Substitutions in a minibinder against a Rap1a immunity protein

The target is a Rap1a immunity protein domain-containing protein from Alphaproteobacteria.

Target sequence: MGRRMATINLALSVFLFGFLKANAAEKSKTVSEMLSLYAAGTEQYRLVNTLIVGATGRALSWANSKLRVEGRNPLYCRPDKLIMNNEQYLLMLKNAVKKNPTLGTYPVNALGMIVLDILIDTFPCSKG

Starting binder sequence: MTDTEQFLKELDAEAEKVKGNPKLSQMIQDLKEVLRDPKLSPEEKARRQYLVFVKFGYLPPPD

The two are predicted to dock like this:
Amino acid sequence: MGRRMATINLALSVFLFGFLKANAAEKSKTVSEMLSLYAAGTEQYRLVNTLIVGATGRALSWANSKLRVEGRNPLYCRPDKLIMNNEQYLLMLKNAVKKNPTLGTYPVNALGMIVLDILIDTFPCSKG
Amino acid sequence: MTDTEQFLKELDAEAEKVKGNPKLSQMIQDLKEVLRDPKLSPEEKARRQYLVFVKFGYLPPPD
């Protein structure tokens, strides 16, 4: 019998749950600490923050693309011609945390859920 | 241009900024290798990308 293929839900779950579970062994870093203390520190940490947030957003974009190929509803509806760069993802997160400071109090391991929620709010799947 | 192509262009630009830092240079190279592997599914690219940040100590290991 055919084996169950890995799905977008599995990859997304690994990304999200990895963030949630691994936090206990480290310094309890929050999203605000990642954004503020590291950005004010060195160019090294600013670069790393940009790469991490950008990579998170792109993994969600890949999940969206997979869902659409499978004929399933996407997680959010970014315009087809819009491609976001790493700085745009980082700015999107910074603006969302400024507007809702509670988002900044979550541990970094929730970053995937936070970025997904922002993308859903920014690019809702509405009737055209 | 695809999301992957855009990310690769950004990684090339960032590599120039960090060329004096062996750790960051290697991390960027590892990310590029994941993104350039045509055999990886979207799920495997996302997983391996996460593991690069883990390898260099910027994110915690997954469960």

Every structure and outcome here is a prediction, and none comes from measurement.

Round 1. What do the binder substitutions T4V in helix 1 and Q49L in helix 3 do? Result: They are predicted to improve binding greatly. V4 packs against target W62, which T4 only grazes. L49 keeps the glutamine's contact with W62 but gives up its packing and backbone hydrogen bond with target A55. Nonpolar side chains probably suit the tryptophan ring, though neither is tested alone. Binder D3 also trades its bonds to target S61 and R78 for a hydrogen bond to W62. This variant becomes the parent.

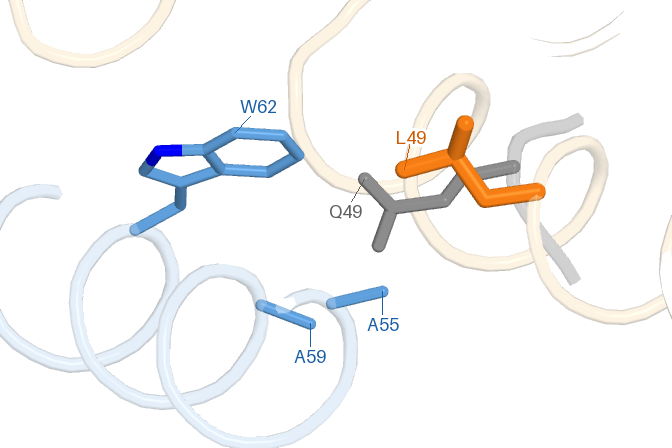
Q49L is shown with target A55, A59 and W62, the old side chain in gray, the new in orange and the target residues in blue. Each close-up shows one of several predicted models, with close polar atoms joined by dashes; the text goes by what most predictions agree on, which may be fewer bonds.

Round 2. How do L11Y and E14D, both in helix 1, fare? Result: The variant ranks lower and is set aside. Y11 still meets target L51, and D14 touches L51 as well as target L47. The contact is broader, but polar groups may be a poor match for these leucines.

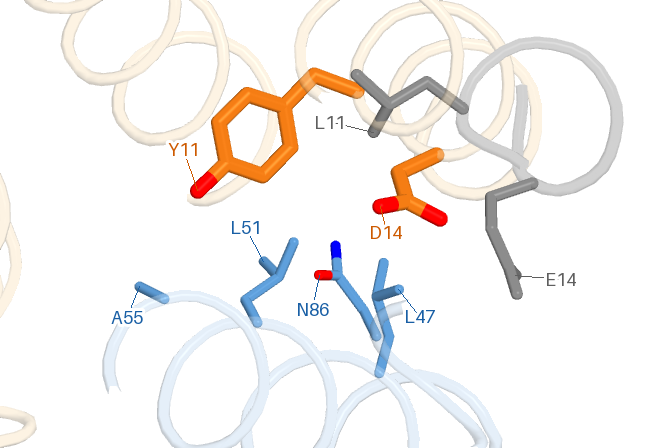
E14D and L11Y appear with target L47, L51, A55 and N86.

Round 3. What follows from F7M, E14D, K17F and L59V? Result: Predicted binding is much weaker, so the parent stays. In the parent, F7 lies against target A55, R58 and N86, and L59 against target I52. The variant cannot be placed reliably, which leaves its contacts and the responsible substitution unknown.

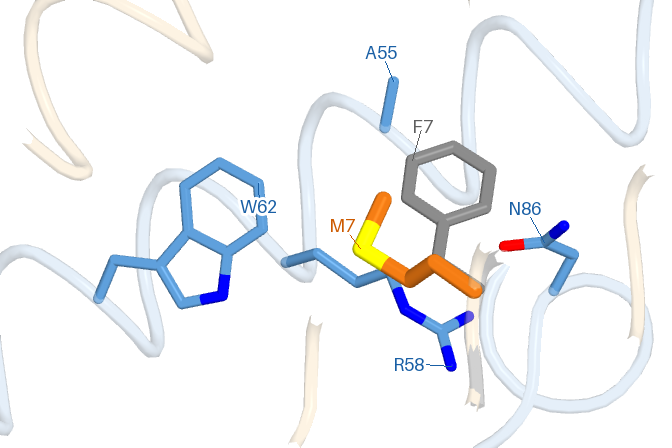
F7M is overlaid on the parent's pose beside target A55, R58, W62 and N86.

Round 4. What about L11F with F53Y? Result: The pair ranks far lower and is dropped. The parent's L11 touches target L51, while F53 in helix 3 covers target L51, I52 and A55. Extra bulk or a hydroxyl may fit this nonpolar patch badly, but there is no dependable model of the complex to confirm it.

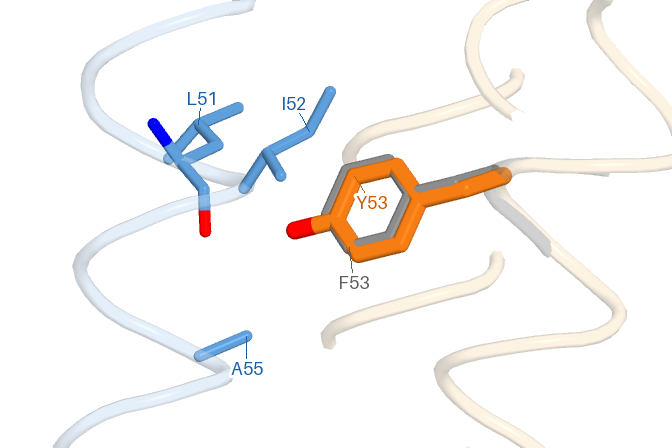
F53Y is superimposed on the parent's pose with target L51, I52 and A55.

Round 5. How does a variant with D3N, L11D, K45L and L49I compare? Result: It is a far poorer predicted binder, and the parent stands. Its placement is uncertain, including whether positions 45 and 49 still meet target W62. Plausible costs are losing the charge that pairs binder D3 with target R58 and putting a charge beside target L51.

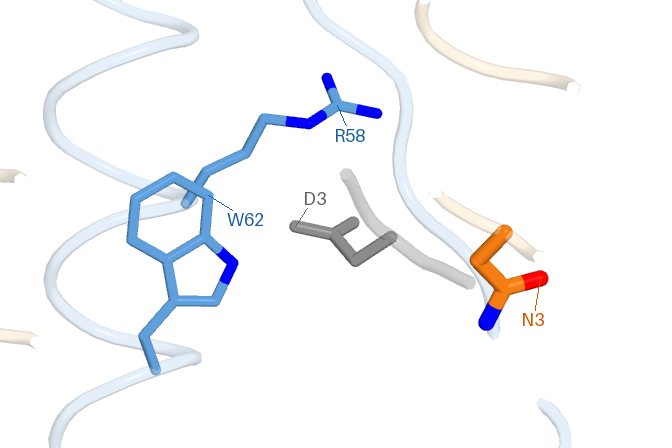
D3N is laid over the parent's pose near target R58 and W62.

Round 6. What is the effect of E14A, P42L, A46G and D63Q? Result: The variant is predicted to bind more tightly. A14 keeps contact with target L47 without a charge, and L42 rests on target W62, which the proline scarcely reaches. G46 loosens contact with target A59, and position 63 stays off the interface. Better nonpolar matching at 14 and 42 is a likely but unisolated cause. All four pass into the new parent.

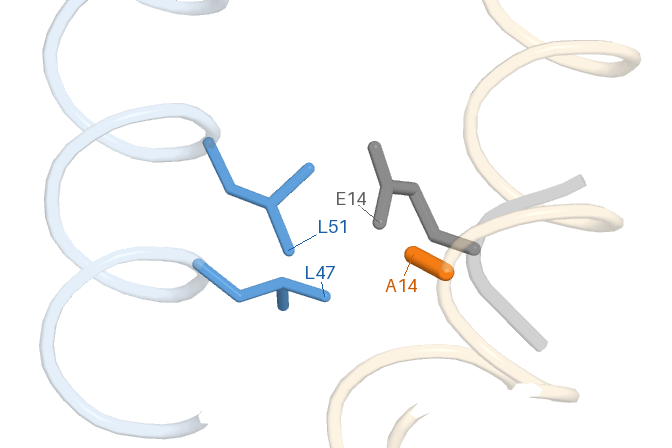
E14A is shown beside target L47 and L51.

Round 7. Where do A14I, L42W, K45I and P60S place the design? Result: It ranks lower, leaving the parent in place. I14 adds target L51 and I45 retains target W62. However, W42 leaves that ring for target A63 and K66, and S60 loses the proline's contact with target N109. These shifts may outweigh the added packing.

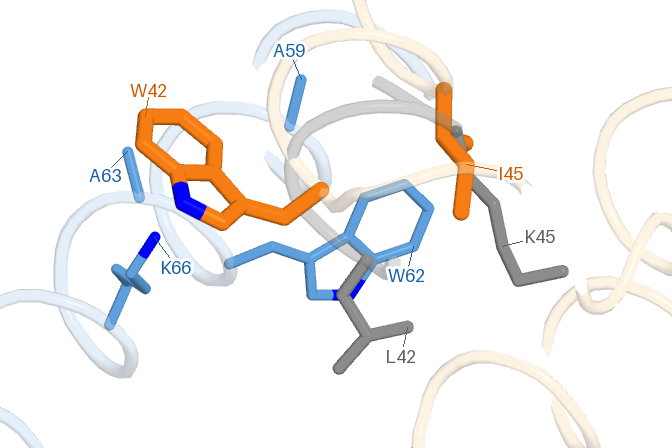
L42W and K45I appear with target A59, W62, A63 and K66.

Round 8. What happens with L49V and Y58V? Result: Predicted binding is about the same, and neither is kept. V49 loses target W62, while binder F7 gains contact with it, perhaps compensating. In the final loop, V58 keeps target V48 and adds I52, suggesting that a ring is dispensable here.

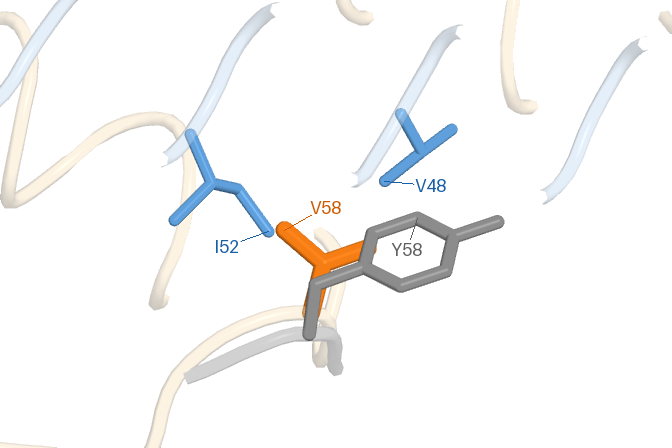
Y58V is drawn with target V48 and I52.

Round 9. How do V4Y, E10Y, L31I and P60I affect the design? Result: They are predicted to impair binding severely and are discarded. Binder E10 forms a salt bridge with target R58 and hydrogen bonds to the backbone and side chain of target N86, whereas Y10 merely packs against L51 and N86. That loss may matter, although Y4 also largely withdraws from target W62, and position 60 moves from target N109 to S28.

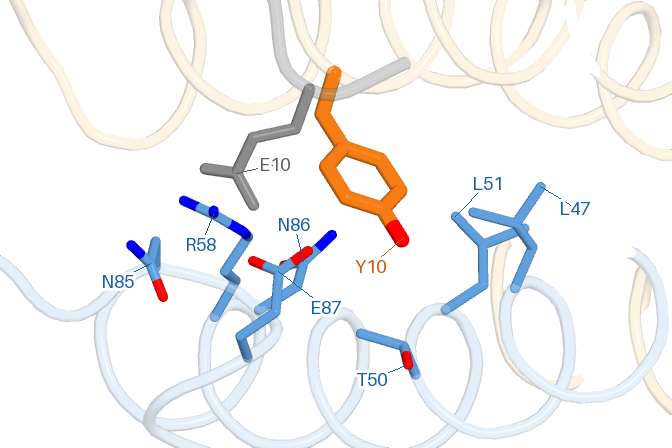
E10Y is shown among target L47, T50, L51, R58, N85, N86 and E87.

Round 10. What do L11W, A14E, K45S and Y58A produce? Result: The variant ranks far below the parent, which is retained. In the parent these positions meet target L51, L47, W62 and V48, respectively. Crowding at 11 or lost packing at 45 and 58 could contribute, but no trustworthy binding geometry emerges.

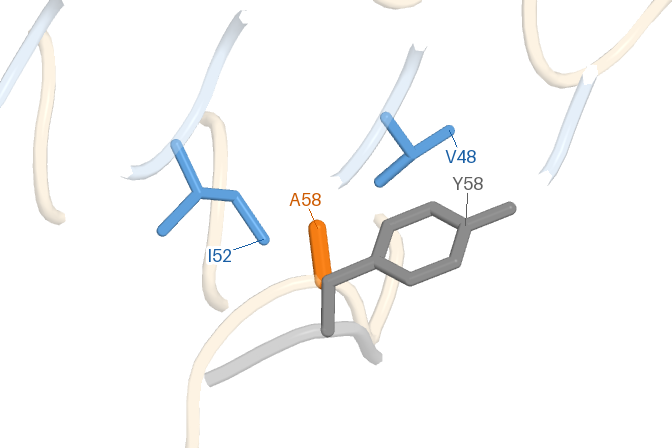
Y58A is overlaid on the parent's pose beside target V48 and I52.

Round 11. How do F7Y, E10Y, L11M and Y58F fare together? Result: They give a poorer predicted binder and are not adopted. Y7 adds hydrogen bonds to the backbone of target L51 and A55, M11 keeps L51, and F58 spreads beyond target V48 to Y38, Y45 and I52. Y10 bonds to target E87 but forfeits the glutamate's bonds to R58 and N86, a loss the new contacts may not repay.

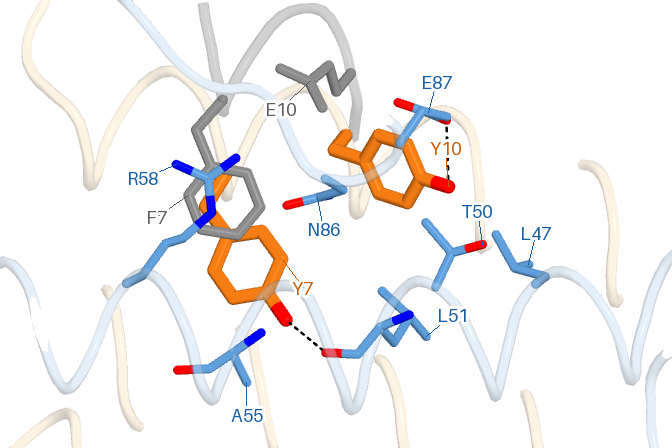
E10Y and F7Y appear with target residues including L51, A55, R58, N86 and E87.

Round 12. What comes of V4I and E43I? Result: The ranking hardly moves, and the parent stays. I4 meets target W62 as valine does. I43, in helix 3, gives up a salt bridge with target K66 but packs against K66 and A63, so that charge pair seems optional.

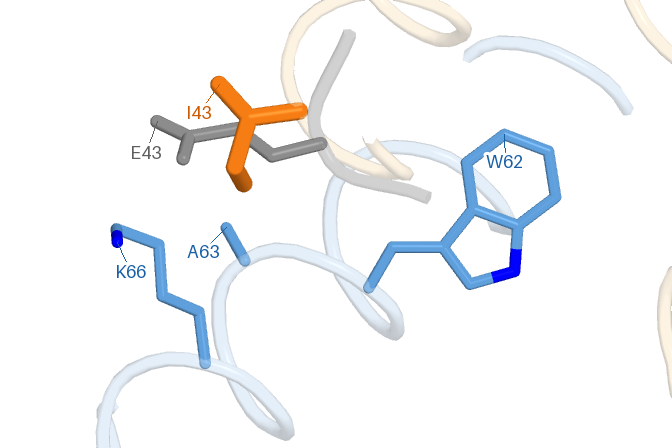
E43I is drawn with target W62, A63 and K66.

Round 13. What do L11H and K45R do? Result: The variant is predicted to bind far more weakly and is dropped. The parent's L11 and K45 touch target L51 and W62, respectively, but the new contacts cannot be modelled with confidence. Since arginine preserves the charge at 45, the polar histidine is the likelier cause, though this is unproven.

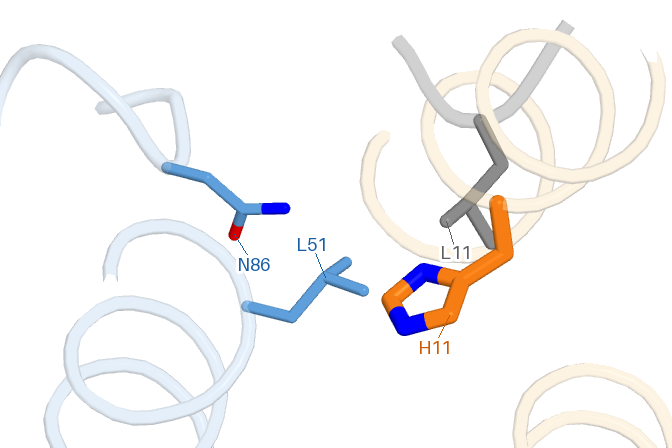
L11H is shown with target L51 and N86.

Round 14. How does the pair N21G and L35I compare? Result: It ranks about level with the parent and is not carried forward. G21 loses a loop hydrogen bond to target Q44, which appears to matter little. In helix 2, I35 preserves the leucine's nonpolar contact with target W62.

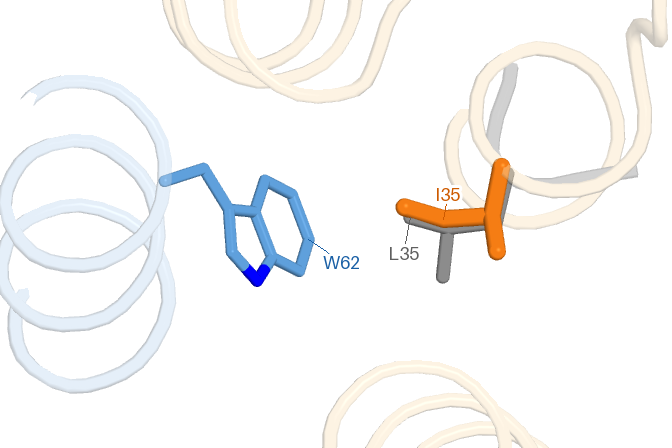
L35I appears beside target W62.

Round 15. What is the outcome of D3V and A14V? Result: The pair is predicted to impair binding greatly, so the parent remains. V3 touches target W62 but cannot make the aspartate's hydrogen bond to it or its salt bridge with target R58. V14 reaches target L51 as well as L47, while binder V18 loses L47. Either the missing polar bonds or the bulk at 14 could be responsible.

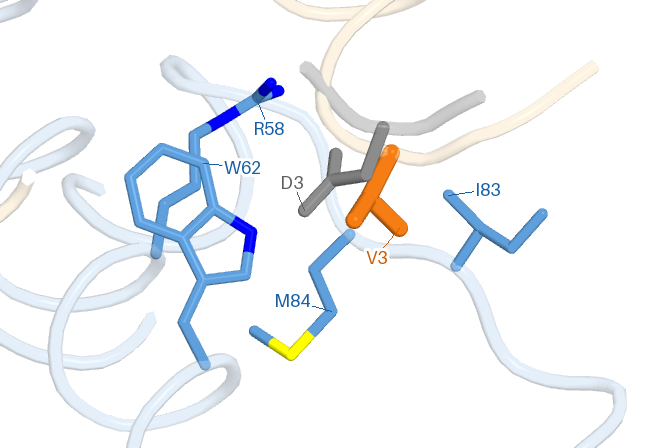
D3V is drawn with target R58, W62, I83 and M84.

Round 16. What about E33S with E43A? Result: Predicted binding is essentially unchanged, and neither is adopted. Position 33 has no stable target contact before or after. A43 still touches target K66 without the salt bridge, again suggesting that the bridge adds little.

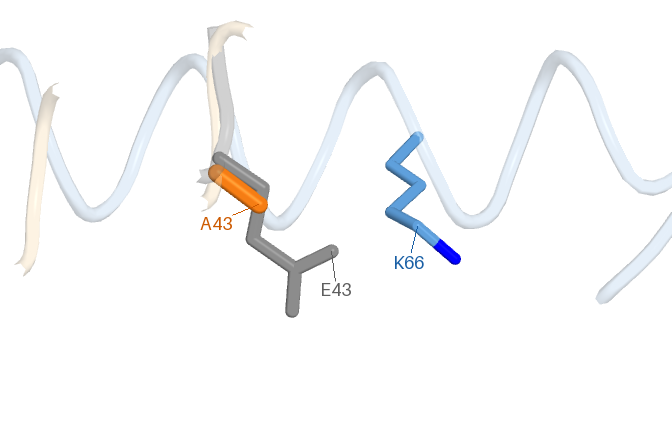
E43A is shown next to target K66.

Round 17. How do F7L, L42I, E43N and Y58L fare? Result: The variant ranks lower and is set aside. L7 touches target R58 and W62 but lacks the phenyl ring's contacts with A55 and N86. I42 retains W62, L58 keeps target V48 and adds I52, and N43 only brushes target A63 and K66. Because other variants tolerate changes at 43 and 58, F7L is a reasonable suspect.

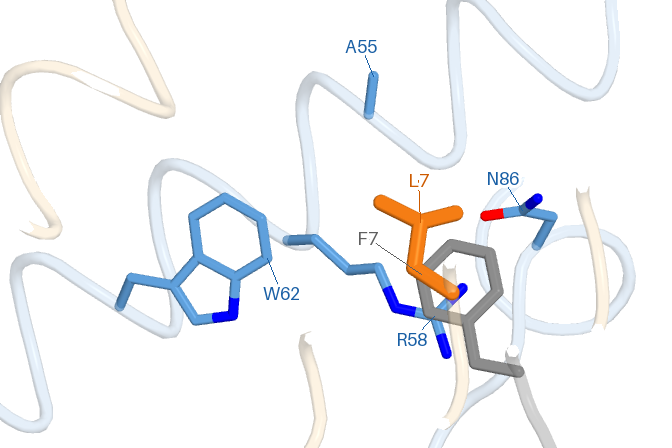
F7L appears with target A55, R58, W62 and N86.

The best design is the parent from round 6, which carries T4V, E14A, P42L, A46G, Q49L and D63Q and ranks far higher than the start.

Final binder sequence: MTDVEQFLKELDAAAEKVKGNPKLSQMIQDLKEVLRDPKLSLEEKGRRLYLVFVKFGYLPPPQ

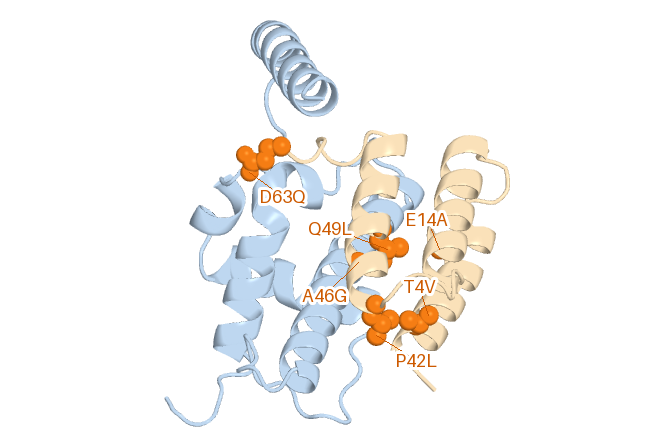
The final complex shows the target in pale blue and the binder in pale orange, with side chains that differ from the start as orange spheres.

Against this target, the predictions favor acidic anchors beside nonpolar packing, although every round combines substitutions and so each position's role is inferred. Binder D3 and E10 pair with target R58 and hydrogen-bond to W62 and N86, respectively, with the binder's F7 ring between them. Target W62 suits aliphatic neighbors at binder positions 4, 35, 42 and 49. The target's nonpolar face from L47 to A55 suits leucine at binder position 11, a small alanine at 14, phenylalanine at 53 and hydrophobic side chains at 58 and 59.

The polar bonds from binder positions 21 and 43 appear expendable. The predictions disfavor variants that remove the acid at 3 or 10, replace F7, or put a polar or aromatic residue at 11, even when they gain other contacts.